Designing a minibinder for a Pedobacter M23 domain protein

The target is a peptidase M23 domain-containing protein from Pedobacter antarcticus, possibly a single domain of it: MVMIVQYPHTLKFDSASGATTEIDENGDTVIIPGVTTTVEVQCRFEPNSKGQFLISNDGLQLYYAWKVYMPLGEVKLQSGMVITGFQNQDVIAFGTVQRFSEGQLNSTAWL

The starting design is an 88-residue minibinder: SLPPFPNDDPEQKRLFLRTEVIVLRRALARTPASPANEPALRALLRRIRFLRYLFRERKVFPPEEAARLERAIAEIEAELERRLRALQ

The two are predicted to dock like this:
């Protein structure tokens, strides 16, 4: 009997929330500081063992190192975000999001 | 410490490293100097510095290509540092 954990890993990144801009009485832009938080999401990192690539929006072929699966609705990642992957307390991956897609059963990111 | 690659195939390393320079240039272009972007800029800086470390494996590229890619990495790093200083 084998017990399989669907999301055995964690991805993490820092997000700035609540930061805003306002115009002061002189017409200058003023920044209202927010809070930086670490976002953590359960996921599964899988290596690109077959050497597949993505085609970017401008038609360029991009080679990815990791495909990452995560539960639907946990997070929306965007191209250019830098994330770190963990198994327990060990770093197992570090990458830049090339694409994010929401499927029927899970969300997928390519790094 | 951060992992370098998911496998040891030299061709996949070359493809990945070429791709990463492209991806980081695009990420830089989308990430102007603003307080909302500060965590993203710091993460990109950490990523580009790690990429420079990876390029120490010069034998996966011809010497001229390795030098060109290292220069591109240095240019991206310098711009990230400039943007972060602008937020002070």
């Amino acid at each position: 009997m084998v017990m399989i954990v669907q999301y055995p890993h964690t991805l993490k990144f820092d997000s700035a929330s609540g930061a805003t801009t306002e115009i002061d009485e002189n017409g200058d832009t003023v920044i209202i500081p927010g809070v930086t938080t670490t976002v953590e999401v359960q996921c599964r990192f899988e290596p690109n063992s077959k050497g597949q690539f993505l085609i970017s929006n401008d038609g360029l072929q991009l080679y990815y190192a990791w495909k990452v699966y995560m539960p639907l609705g946990e997070v929306k990642l965007q191209s250019g975000m830098v994330i770190t992957g963990f198994q327990n307390q060990d770093v197992i991956a570090f990458g830049t999001v090339q694409r994010f897609s929401e499927g029927q059963l899970n969300s997928t990111a390519w790094l | 410490s951060l992992p370098p690659f998911p496998n040891d195939d030299p061709e996949q390393k070359r493809l990945f490293l070429r791709t990463e320079v492209i991806v980081l240039r695009r990420a830089l272009a989308r990430t102007p100097a603003s307080p909302a972007n500060e965590p993203a800029l710091r993460a990109l800086l950490r990523r580009i510095r790690f990429l420079r470390y990876l390029f120490r494996e010069r034998k996966v590229f011809p010497p001229e290509e390795a030098a060109r890619l290292e220069r591109a990495i240095a240019e991206i790093e310098a711009e990230l540092e400039r943007r972060l200083r602008a937020l002070q």

All structures and mutation effects here are computer predictions, not measurements.

R26, in the binder's first helix, forms a salt bridge with the target's D58. Does R26→L help, hurt or make no difference? It hurts predicted binding, and the variant has no reliable docked position. Leucine cannot pair with aspartate, which probably explains the loss. The starting design remains the template, the best design so far and the basis for each trial.

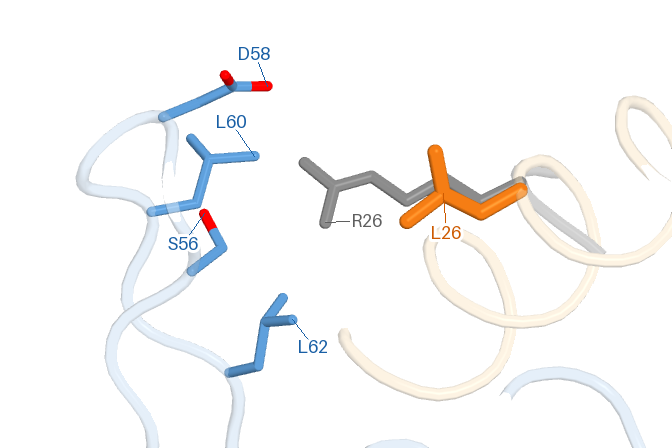
R26→L near the target's D58 and L60, with the old side chain gray, the new one orange and target residues blue. In every panel, a dashed line is a polar contact in that particular model; some don't hold up in repeat predictions, and the text doesn't count them.

Is binding better with R26→W, which puts an aromatic ring in place of the same salt bridge? No, it is predicted to be far worse, again with an uncertain placement. Extra bulk appears to be no substitute for a positive charge.

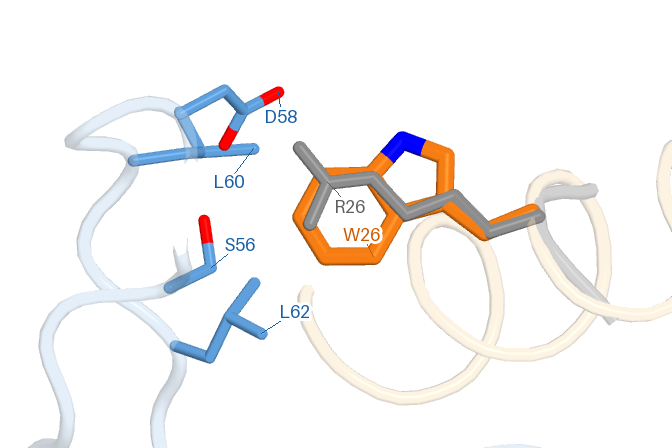
R26→W laid onto the earlier pose, near the target's D58, L60 and L62.

F16, also in the first helix, rests against the target's Y63 and A65. Does F16→V at least match the template? No, predicted binding falls far short, and no convincing complex emerges. Valine is probably too short to cover that surface, and it suits a helix less well.

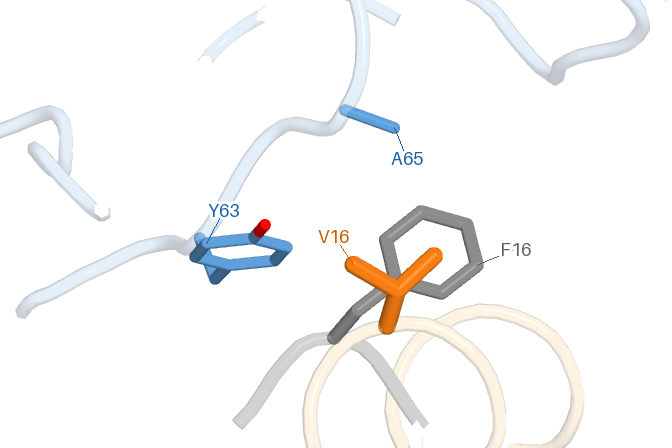
F16→V beside the target's Y63 and A65.

Farther along the helix, R30 lies against the target's S79 and hydrogen bonds to it, backbone included. With R30→A, does the binder hold on any differently? Yes, it is predicted to hold on better. Alanine makes no lasting contact with the target, so the contacts don't explain the gain, but the arginine's bonds seem dispensable. R30→A joins the template.

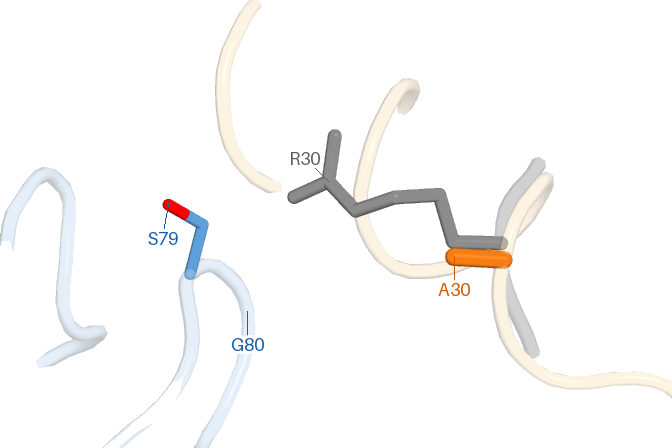
R30→A near the target's S79 and G80.

The binder's Q12 touches the target's Y63 and hydrogen bonds to it. Is Q12→K worth prioritizing? Not on this template, where predicted binding drops sharply. Lysine still touches Y63 but loses the hydrogen bond, and the binder's L24, A27 and P35 lose contact with the target's T96, G80 and I31, respectively. The binder may be sitting differently as a whole.

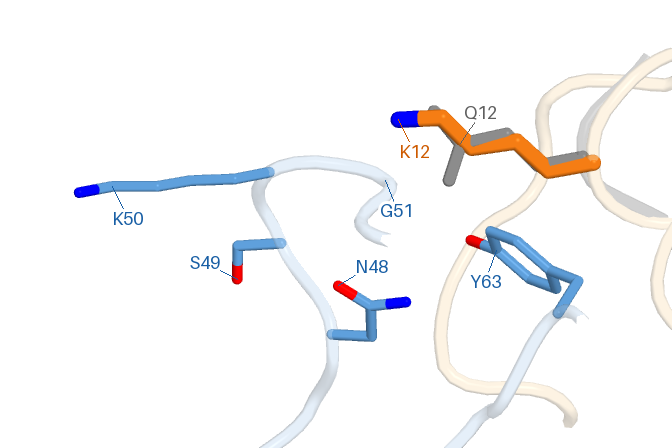
Q12→K with the target's Y63 and residues N48 to G51.

In the binder's second helix, L44 meets the target's V82 and F50 meets its F94. How do L44→Q and F50→E rate together? They hurt predicted binding. Both new side chains only graze the target. The binder's E20 gains a backbone hydrogen bond at the target's T96, while several contacts elsewhere go. Polar groups probably suit these hydrophobic partners poorly, though neither mutation can be blamed individually.

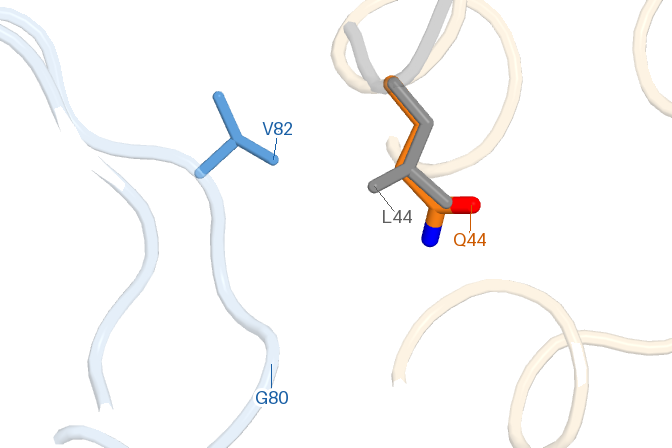
L44→Q near the target's G80 and V82.

A27, in the first helix, sits against the target's G80. Is binding better after A27→R? No, it is predicted to be much worse, and the docking becomes uncertain. An alanine touching a glycine implies a close approach, probably with little room for arginine.

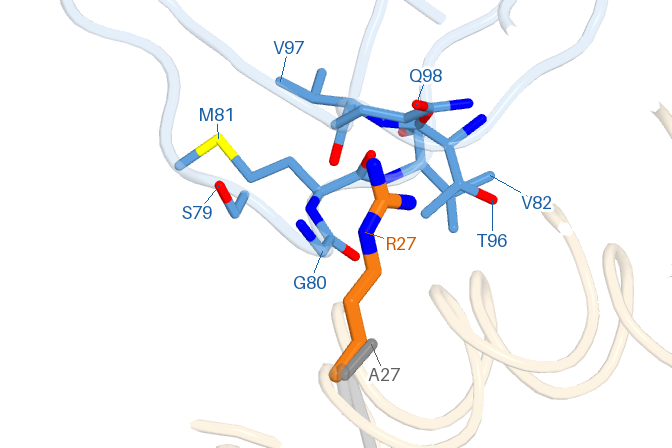
A27→R laid onto the earlier pose, near the target's G80, V82 and T96.

The binder's E20 hydrogen bonds to the target's T96. Can E20→H keep up with the template? No, it falls far behind in predicted binding and finds no dependable position. Histidine's shorter, stiffer side chain may be unable to reproduce that bond.

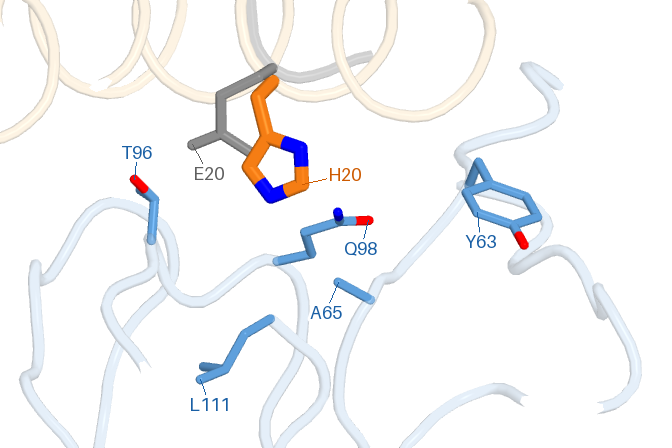
E20→H laid onto the earlier pose, near the target's Y63, T96 and Q98.

Next door, T19 touches the target's L62 and Y63 and hydrogen bonds to the Y63 backbone. Does T19→S change the binder's grip? Yes, the modelled grip improves. Serine keeps all of those interactions, and the binder's I22 now reaches the target's L62. Dropping a methyl group while keeping the hydroxyl may let the helix settle more comfortably. T19→S is carried forward.

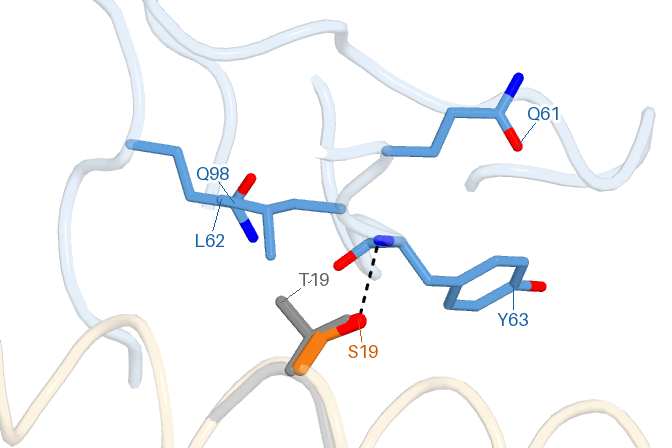
T19→S beside the target's L62 and Y63.

One helical turn on, V23 nestles against the target's T96 and Q98. Should V23→T be a priority? No, predicted binding falls steeply. Threonine keeps the T96 contact but loses Q98. Since it has nearly the shape of valine, the likely cost is putting a hydroxyl where a methyl group fit.

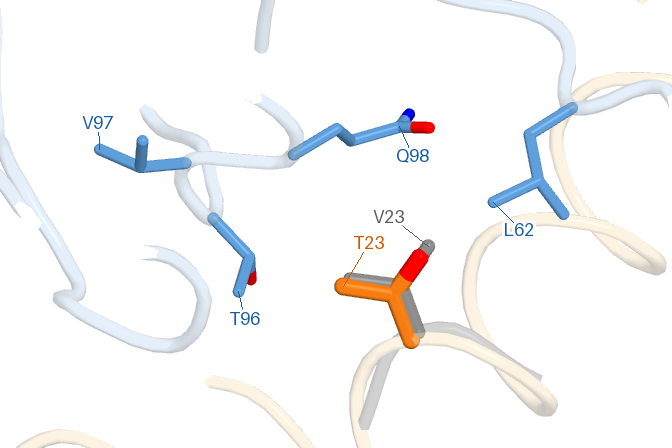
V23→T beside the target's T96 and Q98.

The binder's R26 pairs with the target's D58, and A43, in the second helix, touches the target's V82. Do R26→K and A43→E together help or hurt? They badly hurt predicted binding, leaving no trustworthy pose. Lysine keeps the charge but has less reach than arginine, while glutamate brings bulk and charge to a hydrophobic contact. Either or both could be responsible.

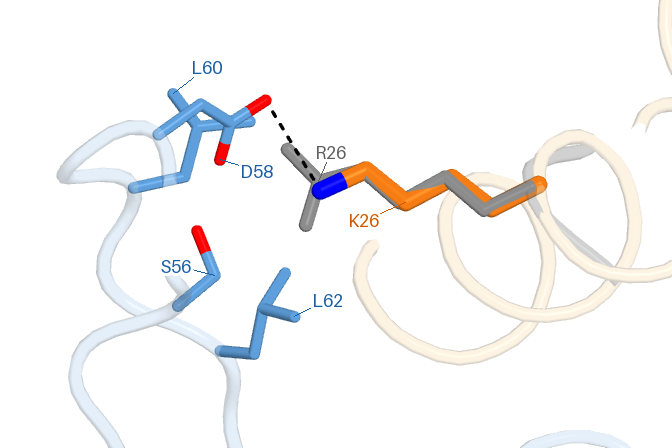
R26→K near the target's D58, L60 and L62.

Is binding better with L44→F, which enlarges a binder side chain that touches the target's V82? No, the prediction is far worse. Phenylalanine reaches the target's G80 as well as V82, but the binder's R47 loses a hydrogen bond to the target's T96. The ring may nudge the second helix out of place, so hydrophobicity alone seems insufficient here.

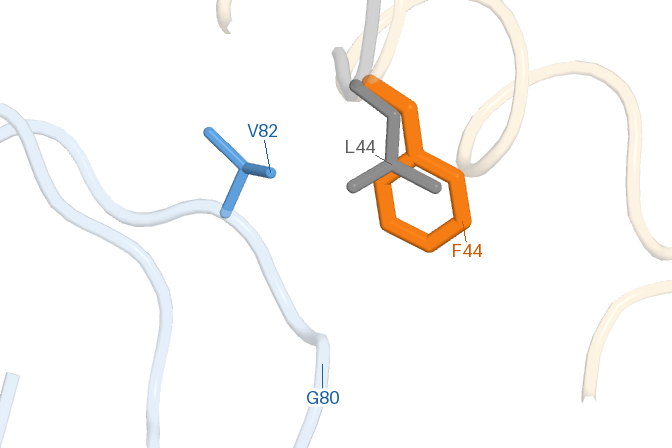
L44→F beside the target's G80 and V82.

R47, in that second helix, lies across the target's V82, F94 and G95, hydrogen bonding to T96 and the F94 backbone. The binder's Q12 still touches and bonds to the target's Y63. Does combining Q12→K and R47→A at least match the template? Yes, it surpasses it in predicted binding, and both mutations are kept.

Both positions lose their hydrogen bonds, but K12 still touches the target's Y63, and A47 its V82 and F94. The binder's F5 gains the target's A65, while P39 loses the target's D14. It is tempting to credit R47→A, since Q12→K alone did badly. But that was before T19→S, and R47→A is never tested alone, so the gain belongs to the pair.

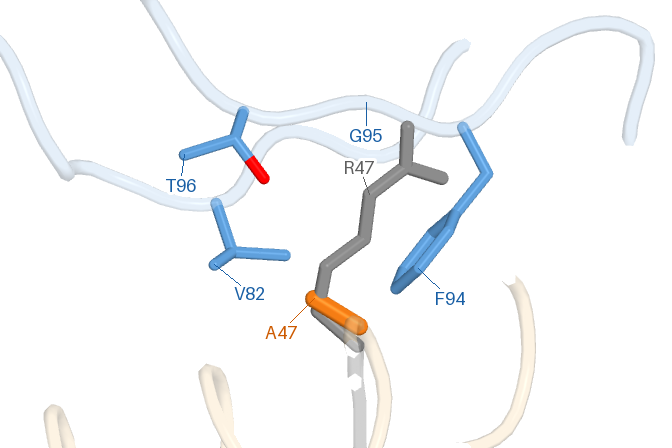
R47→A near the target's V82, F94, G95 and T96.

The binder's A30 has no lasting contact with the target. Does restoring arginine, A30→R, alter the hold? Not really: predicted binding is about the same, and the template keeps alanine. Arginine now only brushes the target's S79 and G80, and the binder's P39 loses the target's T36. The earlier benefit of alanine seems to depend on the rest of the design.

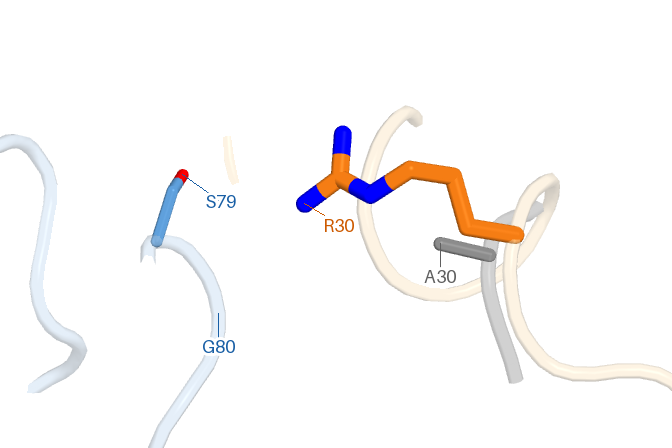
A30→R near the target's S79 and G80.

L69, in the binder's third helix, has no regular contact with the target. Does L69→M deserve priority? No, predicted binding falls. Methionine also stays clear of the target, so the contacts offer no explanation. An effect on the binder's own packing is possible.

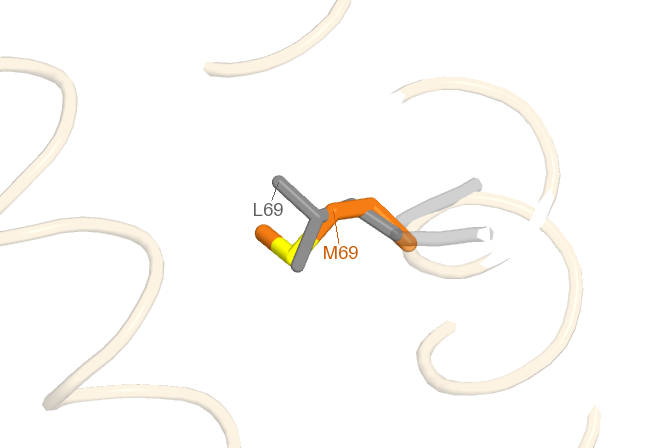
L69→M, with no target residue close enough to draw.

N7, in the binder's N-terminal loop, only grazes the target's N48. Is N7→P helpful, harmful or neutral? It helps predicted binding and joins the template. Proline makes no stable contact itself, but the loop rearranges. The binder's L2 gains the target's W66 and I92, while P3 leaves the target's V91, I92 and A93 and gains P47. Proline restricts the backbone and may favor this arrangement.

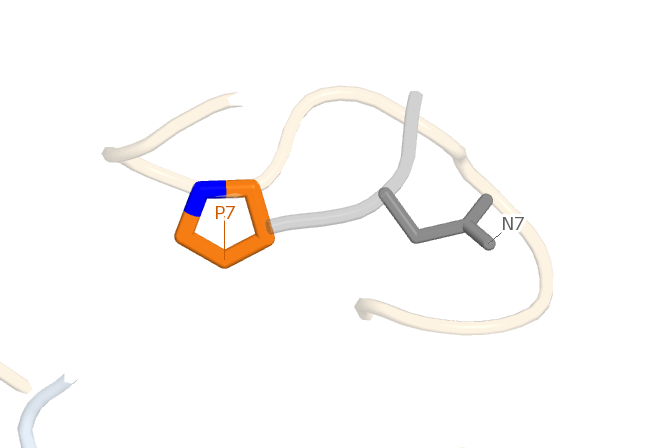
N7→P with the old binder laid onto the new pose and no target residue close enough to draw.

The best design overall carries N7→P, Q12→K, T19→S, R30→A and R47→A. It has a confidently modelled interface and is predicted to bind far better than the starting design: SLPPFPPDDPEKKRLFLRSEVIVLRRALAATPASPANEPALRALLRAIRFLRYLFRERKVFPPEEAARLERAIAEIEAELERRLRALQ

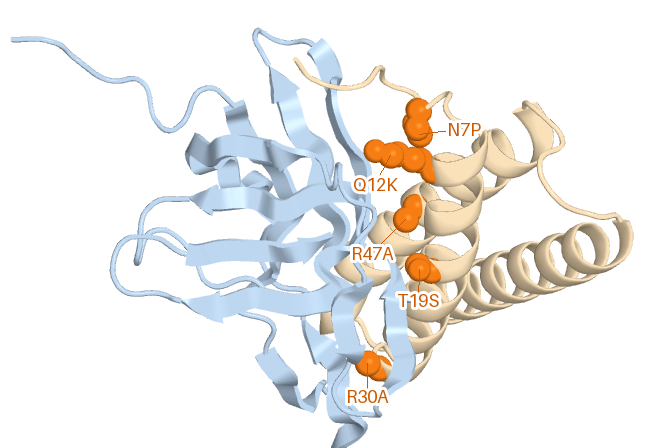
The final complex, with the target pale blue, the binder pale orange and the changed side chains as orange spheres.

The predictions favor a binder whose first helix fits the target closely. They favor an aromatic F16 against the target's Y63, a small hydroxyl at position 19 for the Y63 backbone, E20 bonding to the target's T96, a nonpolar V23 against its T96 and Q98, and R26 pairing with its D58. Position 27 does better as alanine than as arginine.

On the second helix, the favored design presents nonpolar A43, A47 and F50 to the target's V82 and F94 and keeps leucine at 44, while R46 pairs with the target's D14. In the N-terminal loop, proline at 7 is favored, with L2, P3 and F5 covering the target's P47, W66 and V91 to F94.

The predictions argue against removing the charge at binder position 26, shrinking 16, enlarging 27 or 44, and putting polar groups into hydrophobic contacts. They also suggest that not every hydrogen bond needs keeping, and that changes at positions 12 and 30 should be judged afresh in each template.